How does a small protein hold on to a surface where greasy side chains lie among charged and polar ones? It has to cover the hydrocarbon while leaving the polar groups with partners or access to water. That is the problem posed by this largely helical site on a PIN domain-containing protein from Bacteroides caecimuris.

The target sequence: MATLSKASVYTVAPTDSFFFDTNIWMLLFAPIANVNYHRQNIYGTLLSNIQNSNAKIKINSLVVSEFINAYLKLSFKLWQDASGNYSTEYKKDFKGTEEYLEAVEEAKDNIKVILGITQKITDGFISVNLDKIISDIIDRDFNDAYYIEMCKINKLKLVTDDSDLLSSTDDIEIITERKL

The starting design, a 63-residue minibinder: MSEEEEAKERIFKRLKKKLIKEFGISEEEAEKIQKKHSGLPFPNRLQKVMEEAEEIKKRRRRR

Folding the sequences together gives this model.
């Protein structure tokens, strides 16, 4: 059964190790297209408290991959919104534009900042309970199930704003501002 | 200067250009807004600058 702690009042301990899901990184570092200042403030303050302590944030390759892909897809959506032309396609029309090239440089810069404030950790492919991860895909995304198993093995506190993760029956700690 | 710090500088330079082009904020005002929040950790600093720019845009549209 997951233990839920409210992000806005969580007291960071110097021995804490955290794992931020991709949507938290997107909330903090992606362009403002869907403004949720309240959530940005809460998770931004949590990040600031972690940075002002000895606590650590771990990041793996799946999060980096998801962030880059989500950032570029968001940039495509914003590009469509700016023109009003929604019949355009990512590969055919957006890729190769000056706006796409700018978005790639932005994503790279954001990842450099994120990597500078986190510690890389292996995906742990030989160590995670892959059979459980695969069996869980009926109920949740593969990467979400993977992150839960990584947090269990590495004793990481999962930071997320995704309500689907809050119903986890696994013995992990989840830090969120969402209630369920 | 580290790659992280160079990346932060590029991010903030792009933000300044956005404030001028998309929000109609003067270069001097954009610099003041960014300096006002320079004591915050990076993601909070970015967020507060954007929040203030949006408030300025809303006030100008109401007039």
């Amino acid at each position: 059964m997951a233990t839920l702690s409210k992000a806005s009042v969580y007291t960071v301990a110097p021995t804490d190790s955290f794992f931020f899901d991709t949507n938290i990184w997107m909330l903090l570092f992606a362009p403002i297209a869907n403004v949720n200042y309240h959530r940005q403030n809460i998770y931004g303050t949590l990040l600031s408290n972690i940075q002002n302590s000895n606590a650590k944030i771990k990041i793996n390759s799946l999060v980096v991959s998801e962030f880059i892909n989500a950032y570029l897809k968001l940039s495509f959506k914003l590009w469509q919104d700016a023109s009003g032309n929604y019949s355009t396609e990512y590969k055919k029309d957006f890729k190769g534009t000056e706006e796409y090239l700018e978005a790639v440089e932005e994503a790279k810069d954001n990842i450099k900042v994120i990597l500078g404030i986190t510690q890389k950790i292996t995906d742990g492919f030989i160590s995670v309970n892959l059979d459980k991860i695969i069996s869980d895909i009926i109920d949740r995304d593969f990467n979400d199930a993977y992150y839960i198993e990584m947090c269990k093995i590495n004793k990481l506190k999962l930071v997320t704003d995704d309500s689907d993760l809050l119903s986890s029956t696994d013995d992990i700690e989840i830090i969120t501002e969402r209630k369920l | 200067m580290s790659e992280e710090e160079e990346a932060k500088e590029r991010i903030f330079k792009r933000l300044k250009k956005k404030l001028i082009k998309e929000f109609g904020i003067s270069e001097e005002e954009a610099e003041k807004i960014q300096k006002k929040h320079s004591g915050l950790p990076f993601p909070n600093r970015l967020q507060k600058v954007m929040e203030e720019a949006e408030e300025i845009k809303k006030r100008r549209r109401r007039r």

The binder meets the target through its first and third helices and a loop, and each candidate is compared with the baseline, the best design so far. All structures and effects here come from comparing computer predictions, with nothing measured.

What happens with asparagine in place of Glu3 and glycine in place of Ala7, both in the binder's first helix? This candidate is predicted to bind more weakly. Asn3 settles against the target's Lys112, but where Ala7 rested on the target's Asp109 and Lys112, glycine only grazes the surface. Losing a methyl group and loosening the helix may outweigh the new contact.

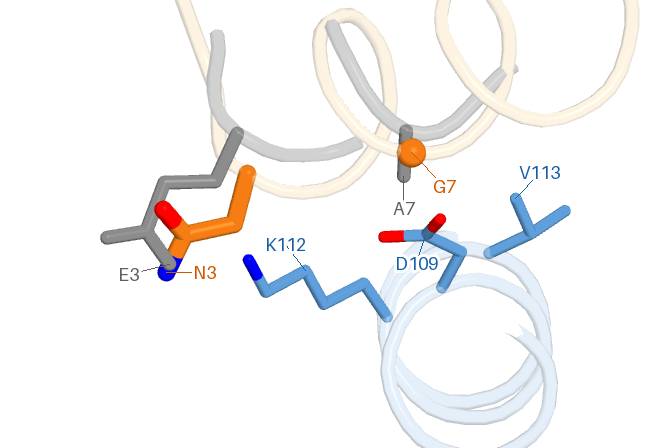
Binder changes Glu3 to asparagine and Ala7 to glycine near target Asp109, Lys112 and Val113, with old side chains gray, new ones orange and target residues blue. Throughout, dashed lines are the polar contacts of just the one model drawn; only those that persist from model to model count as bonds in the text.

What about aspartate in place of Pro41, in the loop, with valine in place of Gln47, in the third helix? The pair is expected to help and becomes the baseline. Asp41 forms a hydrogen bond with the target's Ser48, which proline hardly reached, while Val47 keeps the contact with the target's Gln40. The binder's Pro43 also picks up target Leu28, and its Lys48 bonds to target Asn41. Either change could be responsible.

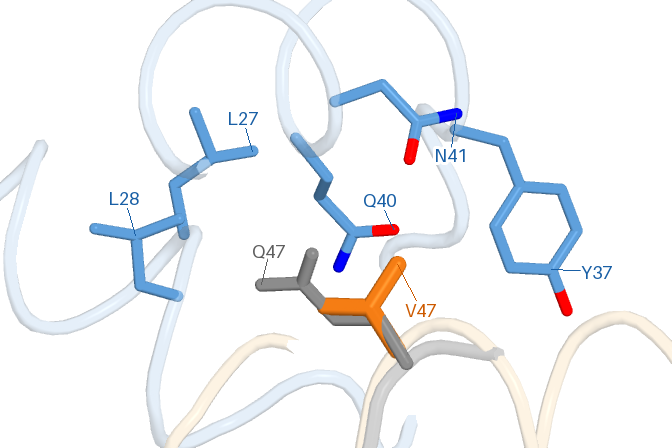
Valine replacing binder Gln47, near target Leu28, Tyr37, Gln40 and Asn41.

Does aspartate in place of Glu54 make a difference? Predicted binding is essentially unchanged, so the baseline stays. Both acids lie against the target's Tyr37, and shortening this third-helix side chain by one carbon brings no new interaction.

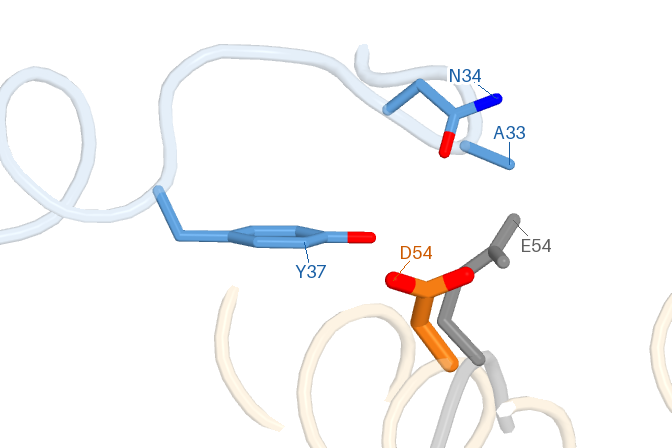
Aspartate replacing binder Glu54, near target Ala33, Asn34 and Tyr37.

And if aspartate in place of Glu54 comes with lysine in place of Glu22 and valine in place of Met50? This combination is predicted to bind more tightly, and all three changes are carried forward. Glu22, in the first helix, had no lasting contact, whereas Lys22 lies along the target's Ile32 and hydrogen-bonds to its backbone. Val50 sits against target Pro31 and Ile32, where methionine only skimmed the surface, and Asp54 now bonds to target Tyr37. The binder's Phe23 also reaches Ile32, and its Lys18 bonds to target Tyr71. Since Asp54 alone was neutral, the benefit probably needs at least one of the other changes.

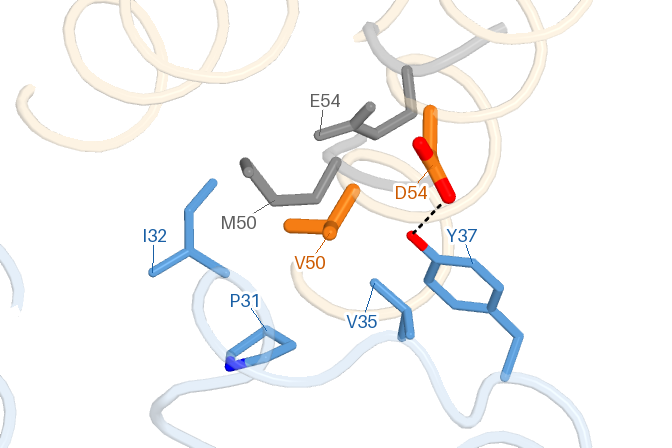
Valine replacing binder Met50 and aspartate replacing Glu54, near target Pro31, Ile32, Val35 and Tyr37.

How does glutamine in place of Lys48 fare? The prediction barely moves, and lysine stays. Glutamine makes its own hydrogen bond from the third helix to the target's Asn41, which suggests that a long polar side chain serves here with or without a charge.

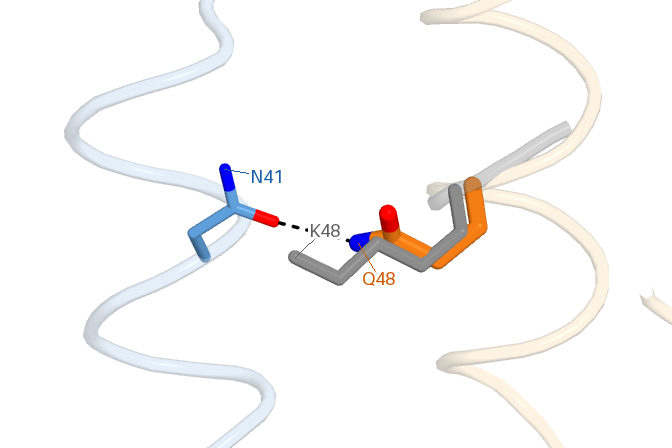
Glutamine replacing binder Lys48, beside target Asn41.

What does isoleucine in place of Lys18 do? It is expected to hurt. From the first helix, lysine touches the target's Ile32, hydrogen-bonds to Tyr71 and forms a salt bridge with Glu106. Isoleucine keeps only the Ile32 contact, so the charged tip seems to be what counts.

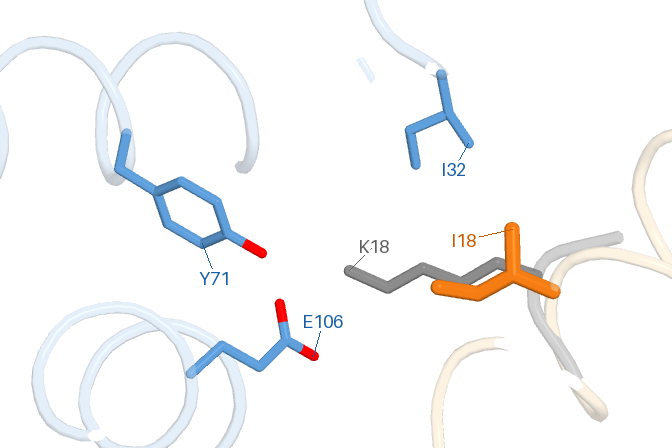
Isoleucine replacing binder Lys18, near target Ile32, Tyr71 and Glu106.

Further along that helix, what about arginine in place of Lys21? This candidate is predicted to bind about as well as the baseline and is set aside. Lysine merely brushes the target's Ala82 and arginine finds no regular partner, as one might expect at the fringe of an interface.

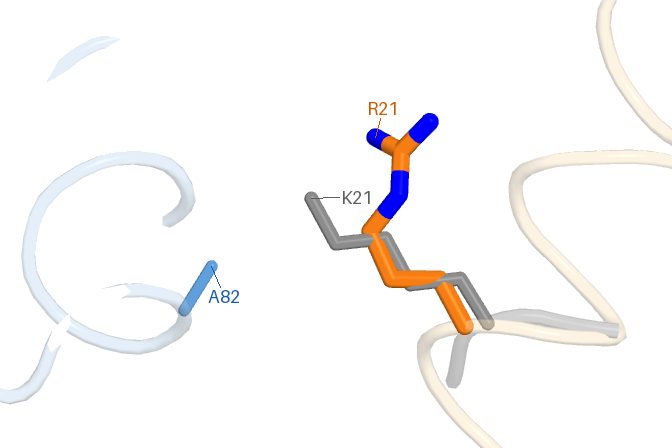
Arginine replacing binder Lys21, near target Ala82.

What follows from arginine in place of Phe42, in the loop? The design is predicted to bind much more weakly. The ring lightly touches the target's Phe29, Gln51 and Val113, while arginine holds no consistent contact. A charge may be unwelcome beside this mostly nonpolar patch, though such light contacts do not fully explain so large a loss.

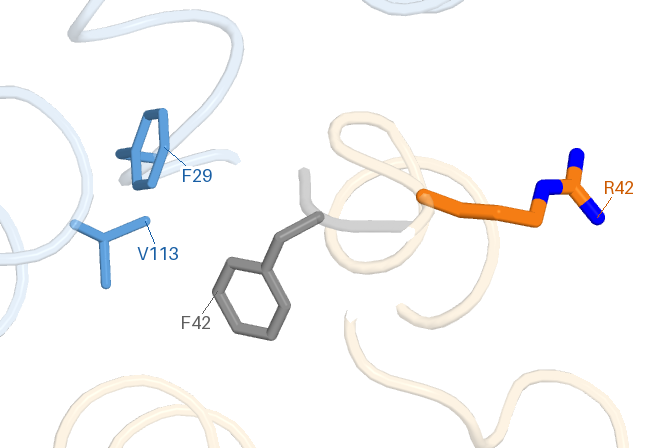
Arginine replacing binder Phe42, near target Phe29 and Val113.

How about lysine in place of Arg10 and phenylalanine in place of Leu19, both in the first helix? Together they are expected to hurt badly. Lys10 still touches the target's Asp109 but lacks arginine's salt bridge to it. Phe19 gives up leucine's faint contact with target Ile32, and the binder's Lys18 loses its bond to target Tyr71. The missing polar links are plausible causes, but the two changes cannot be separated.

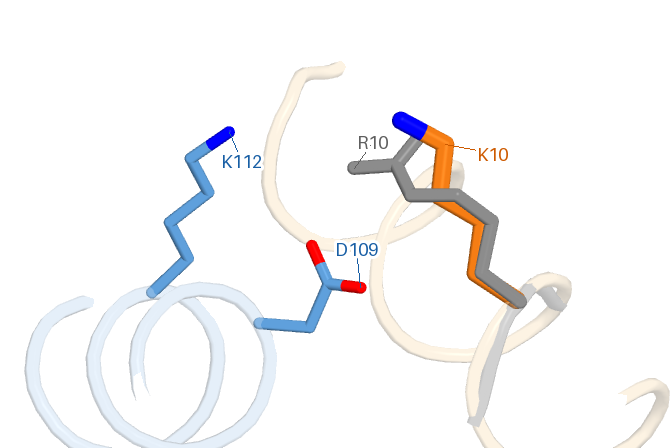
Lysine replacing binder Arg10, near target Asp109 and Lys112.

What is the effect of leucine in place of Glu51, in the third helix? Tighter binding is predicted, and Leu51 joins the baseline. Glutamate's hydrogen bond to the target's Asn41 goes, but leucine stays against target Tyr37 and bonds to it through the binder's backbone. The binder's Phe23 and Asp54 also gain contact with target Val35. A nonpolar side chain may let this region settle closer around the tyrosine ring.

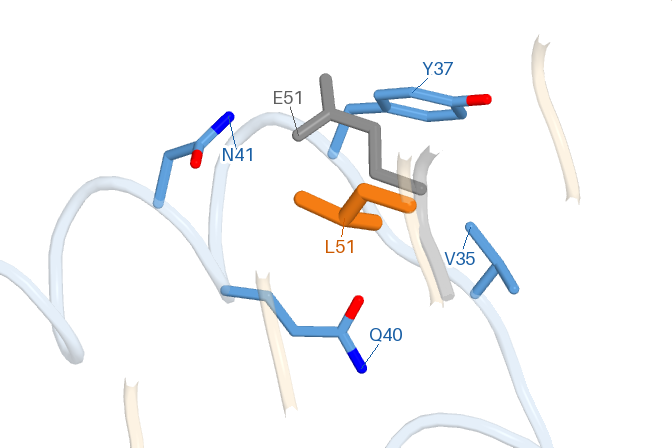
Leucine replacing binder Glu51, near target Val35, Tyr37, Gln40 and Asn41.

And isoleucine in place of Leu19, along with leucine in place of Asn44? These are expected to help, and both are kept. Ile19 grazes the target's Ile32 just as leucine did. Leu44, in the third helix, drops asparagine's hydrogen bond to the backbone of target Gly44 but still covers that residue. Glycine leaves a bare spot on a helix that a larger nonpolar group may fill well, though the contacts alone do not explain the gain.

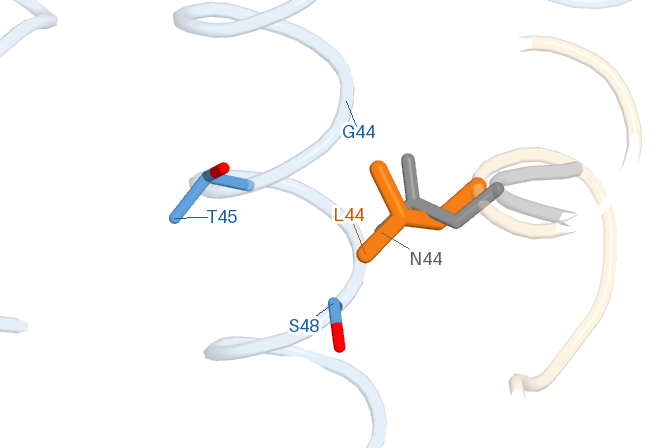
Leucine replacing binder Asn44, near target Gly44, Thr45 and Ser48.

What comes of aspartate in place of Glu4 and arginine in place of Leu46? This candidate is predicted to bind far more weakly. Asp4 only skims the target's Gly116, on which glutamate rested. Arg46 trades leucine's contact with target Phe29 for hydrogen bonds to the backbone of Leu28 and Ala30. Although the binder's loop gains contacts, its Lys22 loses the bond to target Ile32, and its Phe23 leaves Ile32 and Val35. The new hydrogen bonds apparently cannot make up for the disturbed packing.

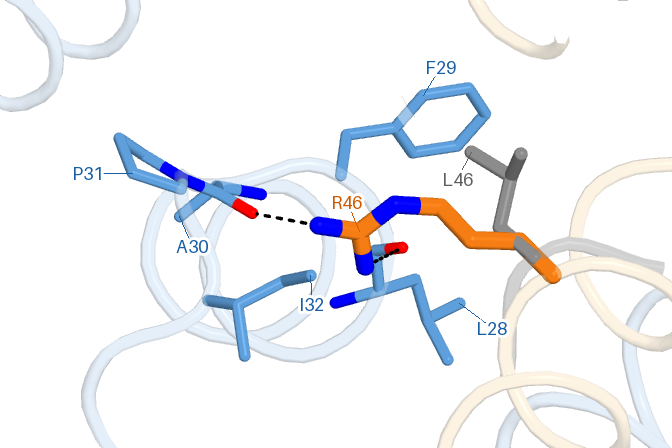
Arginine replacing binder Leu46, near target Leu28, Phe29, Ala30, Pro31 and Ile32.

What about valine in place of Ile19, with glutamate in place of Leu51? The predicted result is a tie, and the baseline stands. Val19 remains barely in touch with the target's Ile32. Glu51 recovers the bond to target Asn41, and the binder's Asp41 bonds to target Ser48 and Asn52, while contacts with target Val35 and Leu28 are lost. Polar gains may be offsetting nonpolar losses.

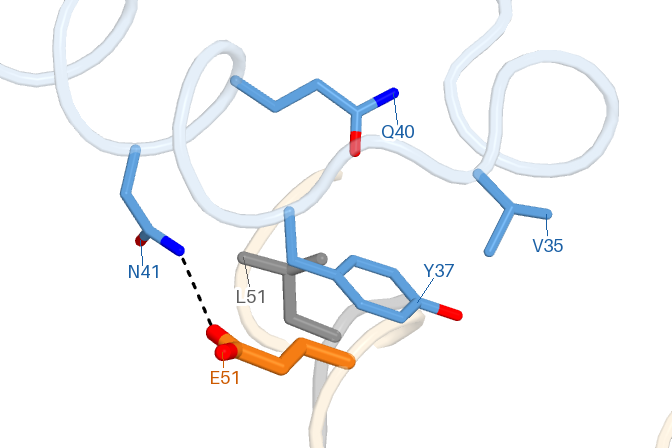
Glutamate replacing binder Leu51, near target Val35, Tyr37, Gln40 and Asn41.

How does the design respond to arginine in place of Glu4, tyrosine in place of Lys22 and alanine in place of Phe42? It is predicted to bind more weakly. Arg4 rests on the target's Gly116 much as glutamate did. Tyr22 keeps contact with target Ile32 but not the bond to its backbone. Ala42 hardly reaches target Val113 and loses the backbone hydrogen bond that Phe42 made to target Gln51. Positions 22 and 42 are the likelier culprits, though neither is tested alone here.

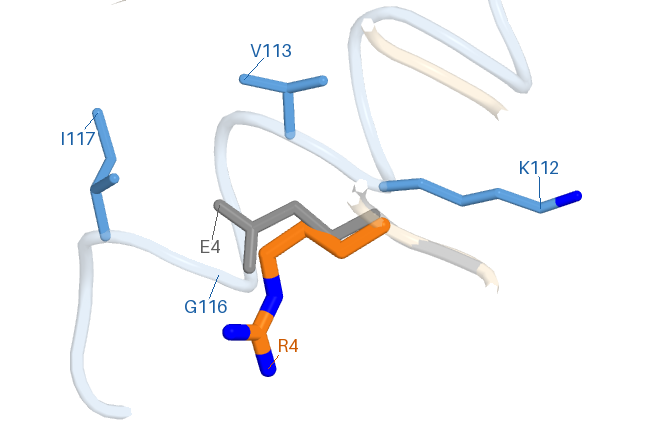
Arginine replacing binder Glu4, near target Lys112, Val113, Gly116 and Ile117.

Does glutamate in place of both Asp41 and Leu51 alter things? No real difference is predicted, so neither change is kept. Either acid at 41 just brushes the target's Gln51 and Asn52. Glu51 again bonds to target Asn41 while the contacts with Val35 fall away. With this second tie, leucine's earlier advantage appears to depend on its surroundings.

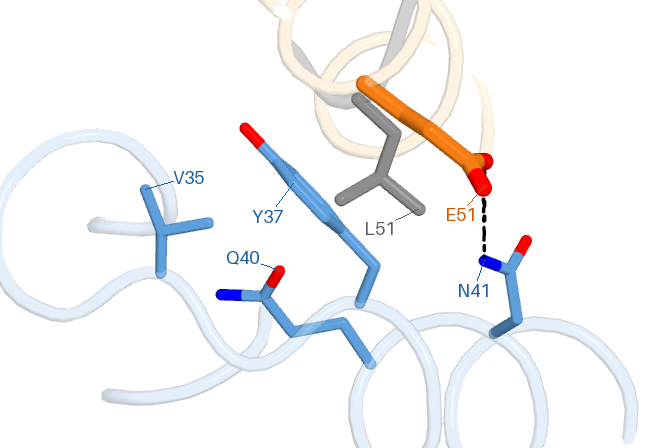
Glutamate replacing binder Leu51, with target Val35, Tyr37, Gln40 and Asn41 around it.

What if asparagine goes in place of both Leu44 and Lys48? The pair is expected to hurt. Asn44 regains its bond to the backbone of target Gly44, but Asn48 loses hold of target Asn41. Since lysine and glutamine both make that bond, asparagine is probably too short. Removing Leu44 may contribute as well.

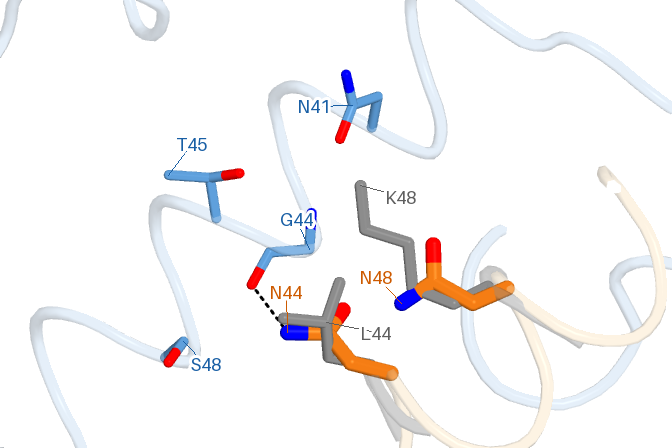
Asparagine replacing binder Leu44 and Lys48, near target Asn41, Gly44, Thr45 and Ser48.

How do serine in place of Asp41 and alanine in place of Pro43 perform? Weaker binding is predicted. Ser41 hydrogen-bonds to the target's Ser48, but where proline nestled against target Leu28, Phe29 and Leu47, alanine reaches only Phe29. The binder's Phe42 gains contact with Phe29 yet loses its backbone bond to target Gln51. Proline's ring may both fill this nonpolar patch and steady the neighboring loop.

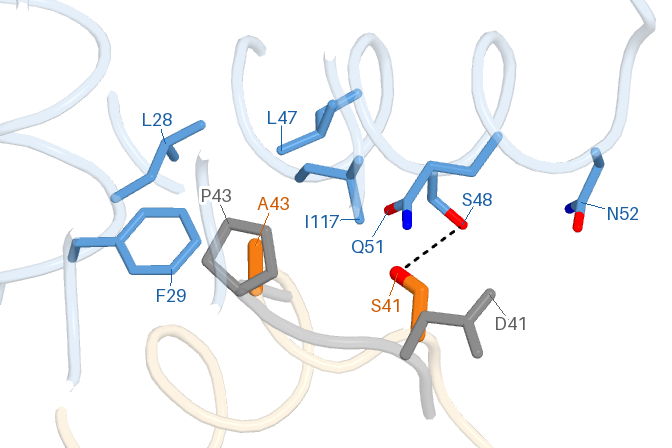
Serine replacing binder Asp41 and alanine replacing Pro43, near target Leu28, Phe29, Leu47 and Ser48.

What results from serine in place of Ala7, threonine in place of Val47 and glutamine in place of Glu55? The trio is predicted to bind more weakly. Ser7 adds a hydrogen bond to the target's Asp109 but leaves Lys112. Thr47 keeps target Gln40 and loses Leu28, perhaps because a hydroxyl suits that leucine less than a methyl does. Gln55 barely meets target Tyr37, to which Glu55 bonded through its backbone. Any of these could carry the cost.

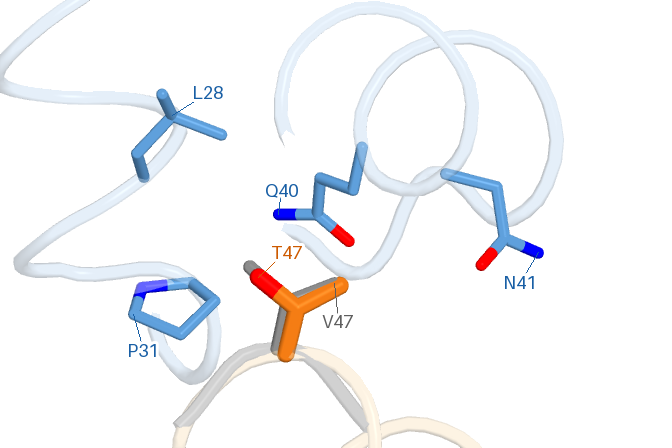
Threonine replacing binder Val47, near target Leu28, Pro31, Gln40 and Asn41.

The best design overall is therefore the baseline carrying Ile19, Lys22, Asp41, Leu44, Val47, Val50, Leu51 and Asp54. It is predicted to bind far more tightly than the starting design, and its modelled interface is a confident one.

Its sequence: MSEEEEAKERIFKRLKKKIIKKFGISEEEAEKIQKKHSGLDFPLRLVKVVLEADEIKKRRRRR

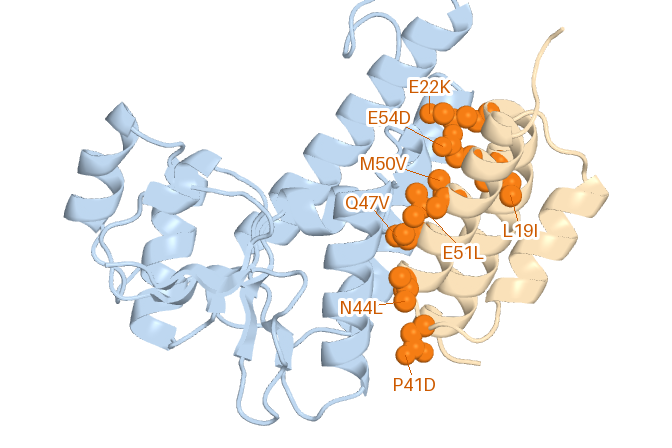
The final complex, with the target pale blue, the binder pale orange and side chains that differ from the start as orange spheres.

So what does this target want? The predictions favor nonpolar cover for its Leu28, Phe29, Pro31, Ile32 and Leu47, supplied by the binder's Phe23, Pro43, Leu46, Val47 and Val50, with Phe42 on target Val113 and Leu44 over target Gly44. Binder positions 51, 54 and 55 gather around target Tyr37, where leucine at 51 is favored but glutamate can match it in some combinations.

Around that core, the predictions favor long polar side chains on the binder: Arg10 and Arg14 for the target's Asp109, Lys18 for its Glu106, Lys22 for the backbone of its Ile32, and lysine or glutamine at 48 for its Asn41. The clearest things to avoid, each tested alone, are arginine at binder position 42 and isoleucine at 18. Evidence from combined changes also argues against arginine at 46, lysine at 10, glycine or serine at 7, and shorter side chains at 43 or 48. In these models, an extra hydrogen bond seldom pays when it comes at the expense of nonpolar packing.